# Editing a minibinder against a YCII-related domain-containing protein

The target was a YCII-related domain-containing protein.

Target sequence: MSMWLTLVKTDPARAEEVRRTPDSAAALLDDESSSDAHGEDFRALGDIAEGRAEAEEGTVDWMDVYPALAQATGEGCTALEGDHGHDYVFVLTAAEVAAVTTGLAAEGWTGFLEIARFYEAAATEGRAVVGGIA

Starting binder: SKKRSKIYLMYAARKEYKATYAAIGGVEPYKLYKEFLKELDKLDEDSDEKEELFNRFLEKLEKLEEENN

Modelled complex:
Amino acid sequence: MSMWLTLVKTDPARAEEVRRTPDSAAALLDDESSSDAHGEDFRALGDIAEGRAEAEEGTVDWMDVYPALAQATGEGCTALEGDHGHDYVFVLTAAEVAAVTTGLAAEGWTGFLEIARFYEAAATEGRAVVGGIA
Amino acid sequence: SKKRSKIYLMYAARKEYKATYAAIGGVEPYKLYKEFLKELDKLDEDSDEKEELFNRFLEKLEKLEEENN
Repeated sequence: MSMWLTLVKTDPARAEEVRRTPDSAAALLDDESSSDAHGEDFRALGDIAEGRAEAEEGTVDWMDVYPALAQATGEGCTALEGDHGHDYVFVLTAAEVAAVTTGLAAEGWTGFLEIARFYEAAATEGRAVVGGIA
Repeated sequence: SKKRSKIYLMYAARKEYKATYAAIGGVEPYKLYKEFLKELDKLDEDSDEKEELFNRFLEKLEKLEEENN
């Protein structure tokens, strides 16, 4: 099974609770049917980004070409340790969500990738994001 | 000790190849990283071989640096 990325937009206070108490992330991340949740195949997303980067730049690391998409999927974030049922859990503050959303638009993902639409909604709502990869 | 997950190993490998790239430049550190990712993708999450694969990747990076110094 491919690595599954789950993102949940949540109130900044709840996201800071997850940062303090990482085990609490399970309650957010395990409810994938929530209207605040977005899930997708992390490897498939990476394949899309790599393909576009190689077409535009040649032999390059796609995370260098698309640093906002990399951050949106947890690269460069501090992995939260705990018994949360996910191999990698991370938090983006509301300010980071806003910055990532601006970066995703600049990278040309708006209207193309569902993750960009998810971040746009989170930014509009003034929300933080809790993410997990399993 | 606990086995590191594939996602953790992927991020660790990216950090390592970029350190080698910073030292010697060129495309070879990135190509070794891509080769590692391809081989890692074949392993199950609970495979004992993940850490061995990562260690071999580190050895390849070290050898590459030695050959370019």

All structures and binding effects here were computed and would need confirming by experiment.

## Step 1

The model suggested that Y to F at position 11, with Y to K at position 21, raised affinity. Both edits, in the binder's first helix, entered the working design. Y11 had hydrogen-bonded to the backbone of target T73 and E75; in a shifted pose, F11 lay against hydrophobic target F42, Y88 and I133. Position 21, previously without steady contact, formed salt bridges with target D61 and D64. Either edit could explain the gain.

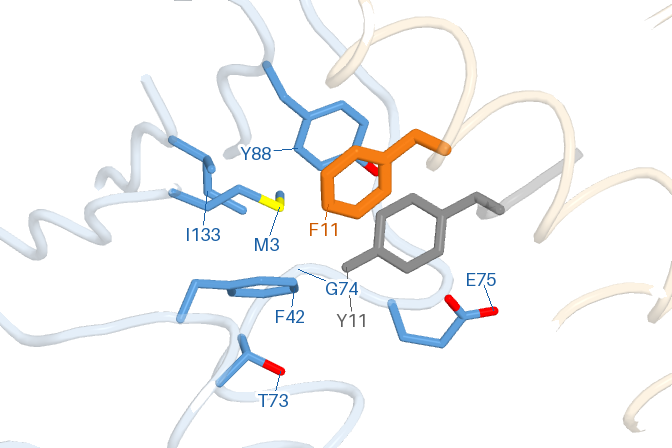
Y (gray) to F (orange) at position 11, with target residues including F42, E75, Y88 and I133 in blue. These views use one predicted model apiece and draw its polar contacts as dashes; the description keeps to bonds found in a majority of the models.

## Step 2

The variant with K to R at positions 18 and 34 was predicted to underperform the working design and was dropped. Position 18 left target M63 and E75 for D61 and D64, while position 34, in the second helix, bridged to target E54 as well as E50. R18 may have merely duplicated binder K21.

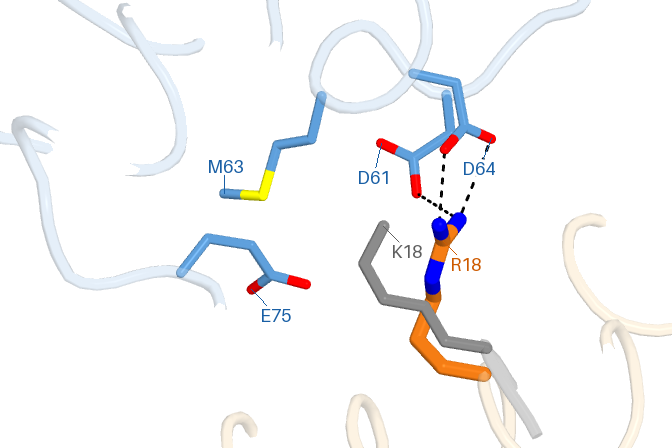
K to R at position 18, with target D61, M63, D64 and E75.

## Step 3

When I to K at position 7 and K to H at position 34 were modeled, the complex was greatly destabilized, and neither was kept. I7 had rested against target M3, D87, I133 and A134; lysine retained only M3 and A134. H34 replaced a salt bridge to target E50 with a hydrogen bond and packing. Either change could have been costly.

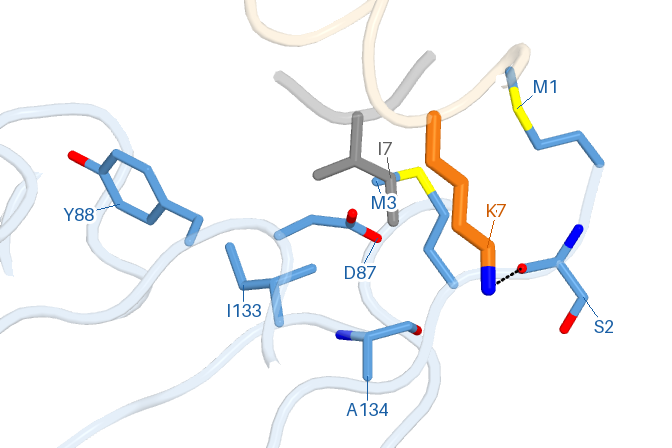
I to K at position 7, with target M3, D87, I133 and A134.

## Step 4

Next to the working design, the variant with K to L at position 6 and L to F at position 40 was predicted to bind far worse, and was discarded. Both original side chains had leaned on target M1, whereas their replacements only grazed target M3 in a shifted pose.

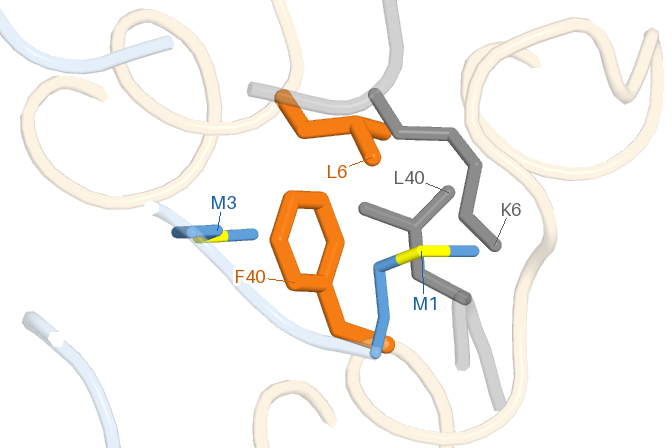
K to L at position 6 and L to F at position 40, with target M1 and M3.

## Step 5

Carrying S to A at position 5 and I to E at position 7, the binder was expected to be much weaker, so both were dropped. Alanine could not make the hydrogen bond from loop residue S5 to target D87. E7 also brought negative charge near that aspartate, probably causing repulsion.

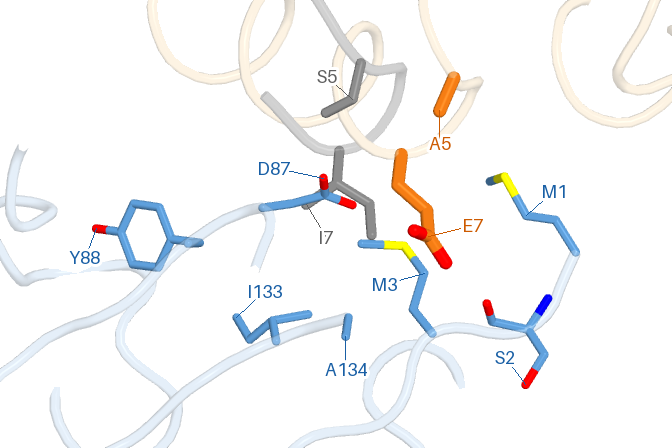
I to E at position 7 and S to A at position 5, with target M1, M3 and D87.

## Step 6

After Y to R at position 33, the modeled binder held the target far more loosely, and tyrosine stayed. Y33 had no steady target contact and R33 only brushed target M63, so direct contacts explained little. Binder K18 lost its salt bridge to target E75, suggesting an indirect effect.

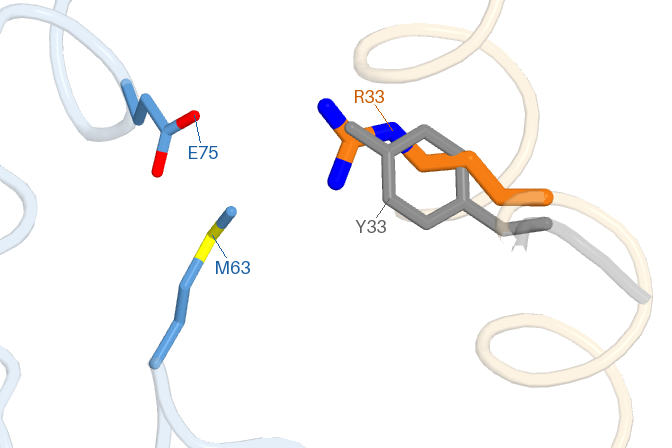
Y to R at position 33, with target M63 and E75.

## Step 7

The model suggested that Y to E at position 8, with F to K at position 11, left affinity far lower. Neither was kept. Position 8 hardly met the target in either form. K11 only skimmed target A79 and Y88, plausibly because a charged chain could not replace a ring on the hydrophobic patch.

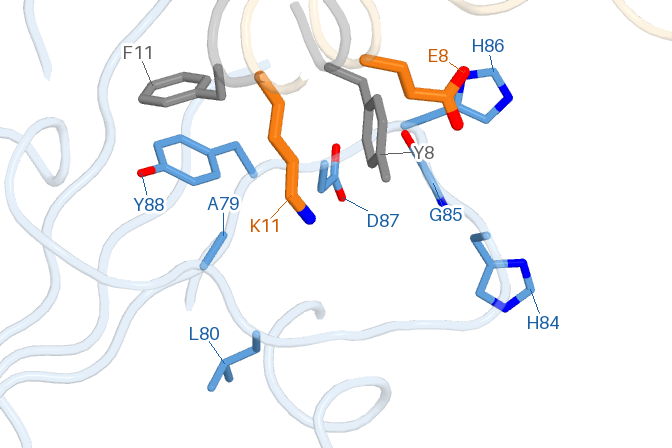
F to K at position 11 and Y to E at position 8, with target A79, H86, D87 and Y88.

## Step 8

With K to N at position 18 and K to Y at position 21, predicted binding fell far short of the working design's, and both lysines stayed. The neutral replacements lost their positions' salt bridges to target E75, D61 and D64, suggesting that this acidic surface favored positive partners.

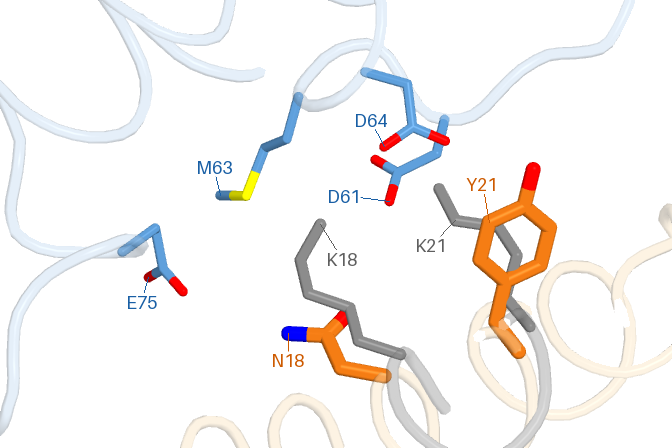
K to N at position 18 and K to Y at position 21, with target D61, D64 and E75.

## Step 9

When K to V at position 6 and K to R at position 31 were modeled, the complex was destabilized, and the pair was set aside. V6 touched target M3 as well as M1, while position 31 lost a marginal contact with target G58. The pose shifted, with gains and losses elsewhere, leaving no clear cause.

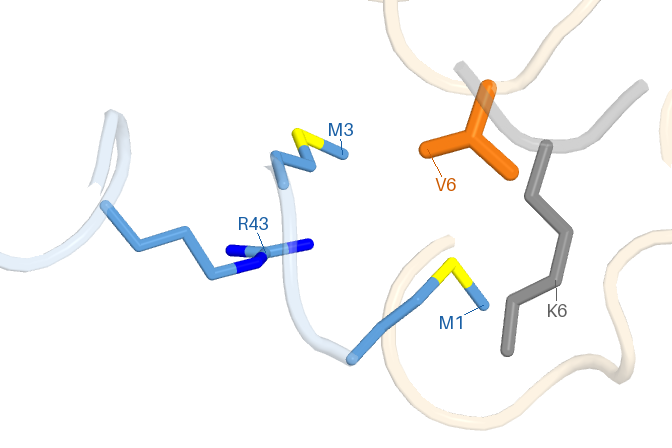
K to V at position 6, with target M1, M3 and R43.

## Step 10

Compared with the working design, the variant with I to Q at position 7 was predicted to bind worse, so isoleucine remained. Glutamine hydrogen-bonded to target D87 and the I133 backbone, but packing against I133 disappeared, as did binder S5's bond to D87. This lone edit suggested that nonpolar fit mattered more here than added polar contacts.

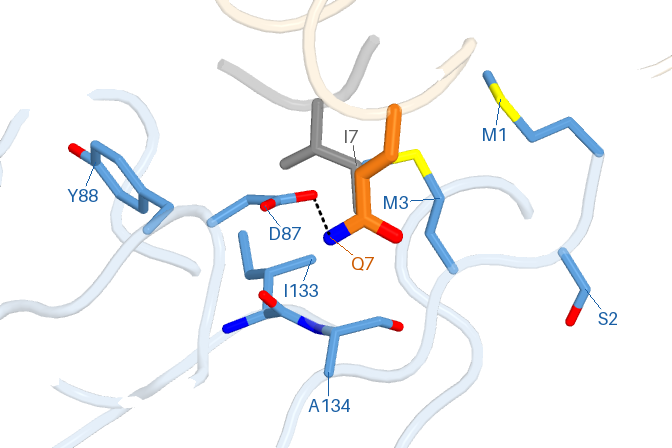
I to Q at position 7, with target M3, D87, I133 and A134.

## Step 11

Carrying K to L at position 31, the binder was predicted to be stronger and became the working design. Lysine had scarcely reached target G58, whereas leucine settled against target T59, which binder V27 now touched too. The two nonpolar side chains probably seated the second helix better on this target loop.

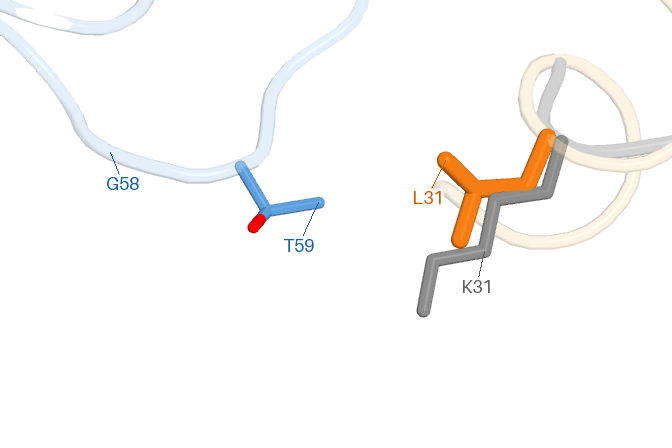
K to L at position 31, with target G58 and T59.

## Step 12

After R to T at position 14, the binder was expected to hold on much more loosely, and the edit was dropped. Threonine still touched target M63 but, being short and neutral, lost the salt bridge to target E75, a likely source of the decline.

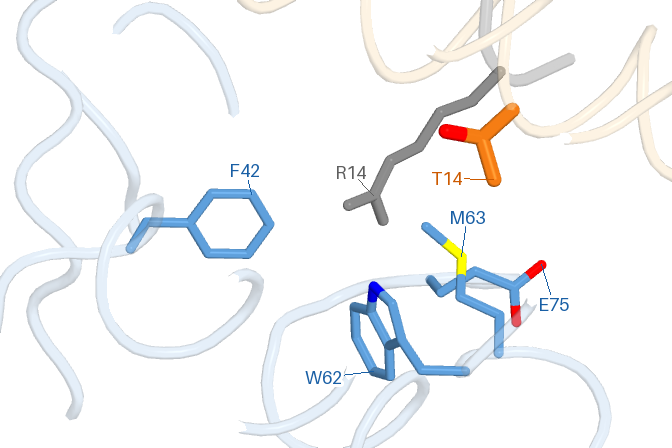
R to T at position 14, with target M63 and E75.

## Step 13

The model suggested that I to Q at position 7, with Y to E at position 8, sharply lowered affinity. The pair was discarded. Q7 lost isoleucine's contacts with target D87 and I133, and E8 found no steady partner. Glutamine had already been unfavorable alone, so it probably contributed.

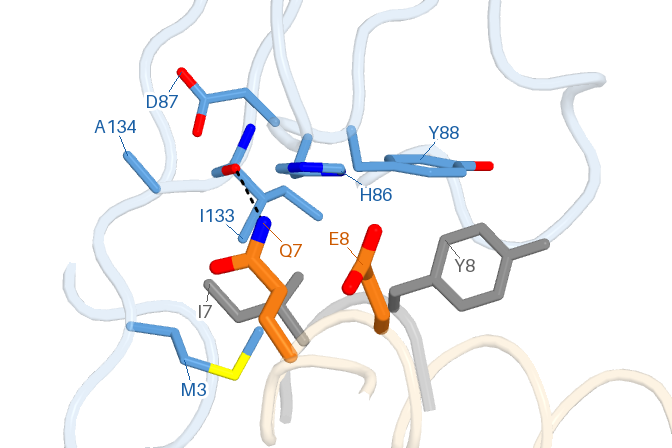
I to Q at position 7 and Y to E at position 8, with target M3, D87 and I133.

## Step 14

The variant with Y to E at position 8 and M to W at position 10 outperformed the working design in predicted binding and replaced it. W10 kept methionine's contacts with target M1, M3 and F42 and added R43. E8 pressed against target D87 despite their like charges. The broad tryptophan ring seemed a plausible benefit, but neither edit was tested alone.

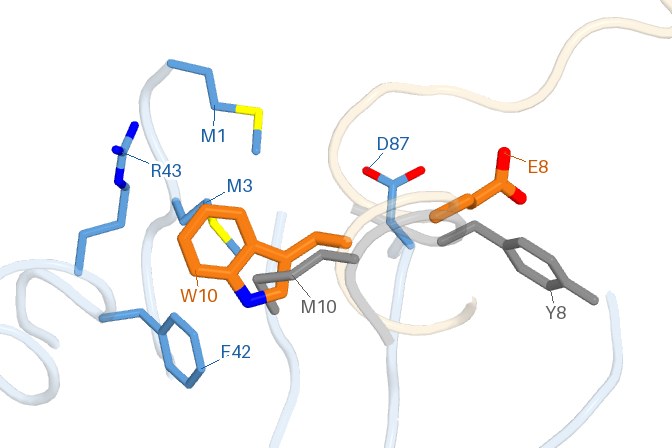
M to W at position 10 and Y to E at position 8, with target M1, M3, F42, R43 and D87.

## Step 15

When K to P at position 6 and R to Y at position 14 were modeled, the complex was less stable, and neither was retained. Y14 lay against target M63 and E75, but binder positions 14 and 18 both lost their salt bridges to E75. P6 still touched target M1, although proline might have constrained the helix's start.

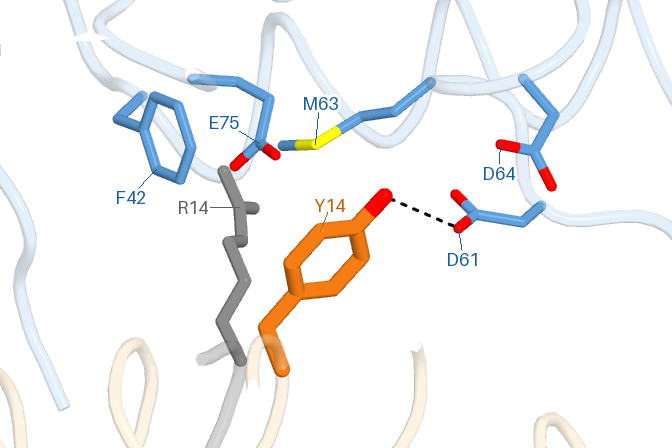
R to Y at position 14, with target M63 and E75.

## Step 16

Beside the working design, the variant with E to R at position 8 and W to Q at position 10 was computed to bind far worse, and was dropped. R8 removed the like-charge pairing with target D87, but Q10 kept only target M3 of tryptophan's partners. Lost packing may have outweighed any electrostatic relief.

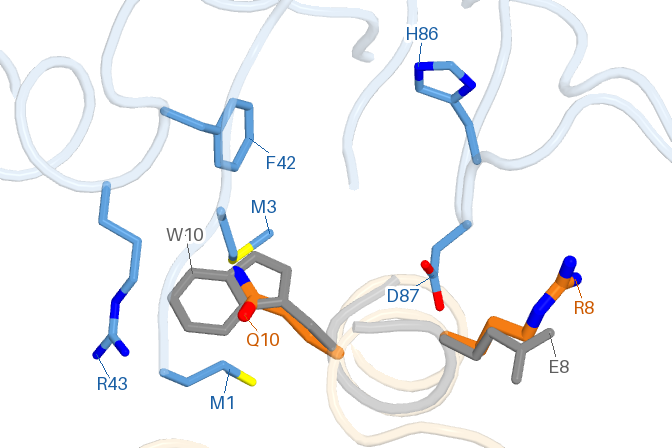
W to Q at position 10 and E to R at position 8, with target M3, F42, R43 and D87.

## Step 17

Carrying F to R at position 11 and V to K at position 27, the binder was predicted to be much weaker, and neither edit was kept. R11 hydrogen-bonded to the target's D87 backbone but gave up M3, F42 and I133, while K27 lost target V60. Both charges probably disrupted useful nonpolar packing.

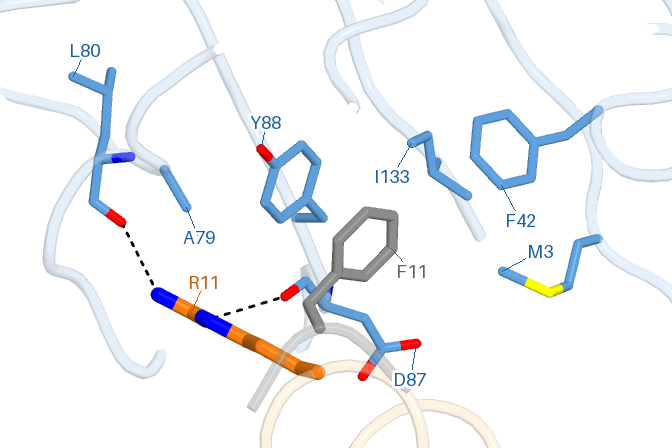
F to R at position 11, with target M3, F42, D87, Y88 and I133.

## The final design and what the predictions favored

The best design came from step 14 and was predicted to bind far better than the start. It carried Y to E at position 8, M to W at 10, Y to F at 11, Y to K at 21 and K to L at 31.

Final sequence: SKKRSKIELWFAARKEYKATKAAIGGVEPYLLYKEFLKELDKLDEDSDEKEELFNRFLEKLEKLEEENN

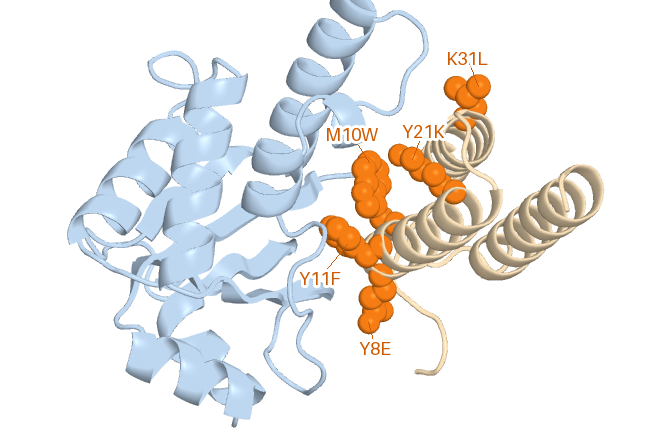
The final complex, with the target pale blue, the binder pale orange and side chains that differ from the start as orange spheres.

The predictions favored a first helix with two kinds of surface. Isoleucine at position 7 and aromatic rings at 10 and 11 covered the target's hydrophobic patch around M3, F42, Y88 and I133. Farther along, positive side chains met the target's acids: binder R14 and K18 paired with E75, and binder K21 with D61 and D64.

On the second helix, the favored design placed nonpolar V27 and L31 against the target loop around T59, and K34 opposite target E50. Binder Y17, Y30 and D41 also made contacts but were never varied.

The predictions argued against polar or charged replacements at 7, 10 and 11, removing positive charge at 14, 18 and 21, and assuming that a residue without steady contact, such as binder Y33, was free to change. The evidence was cleanest at 7, 14, 31 and 33, where edits were modeled singly; the other preferences were inferred from pairs.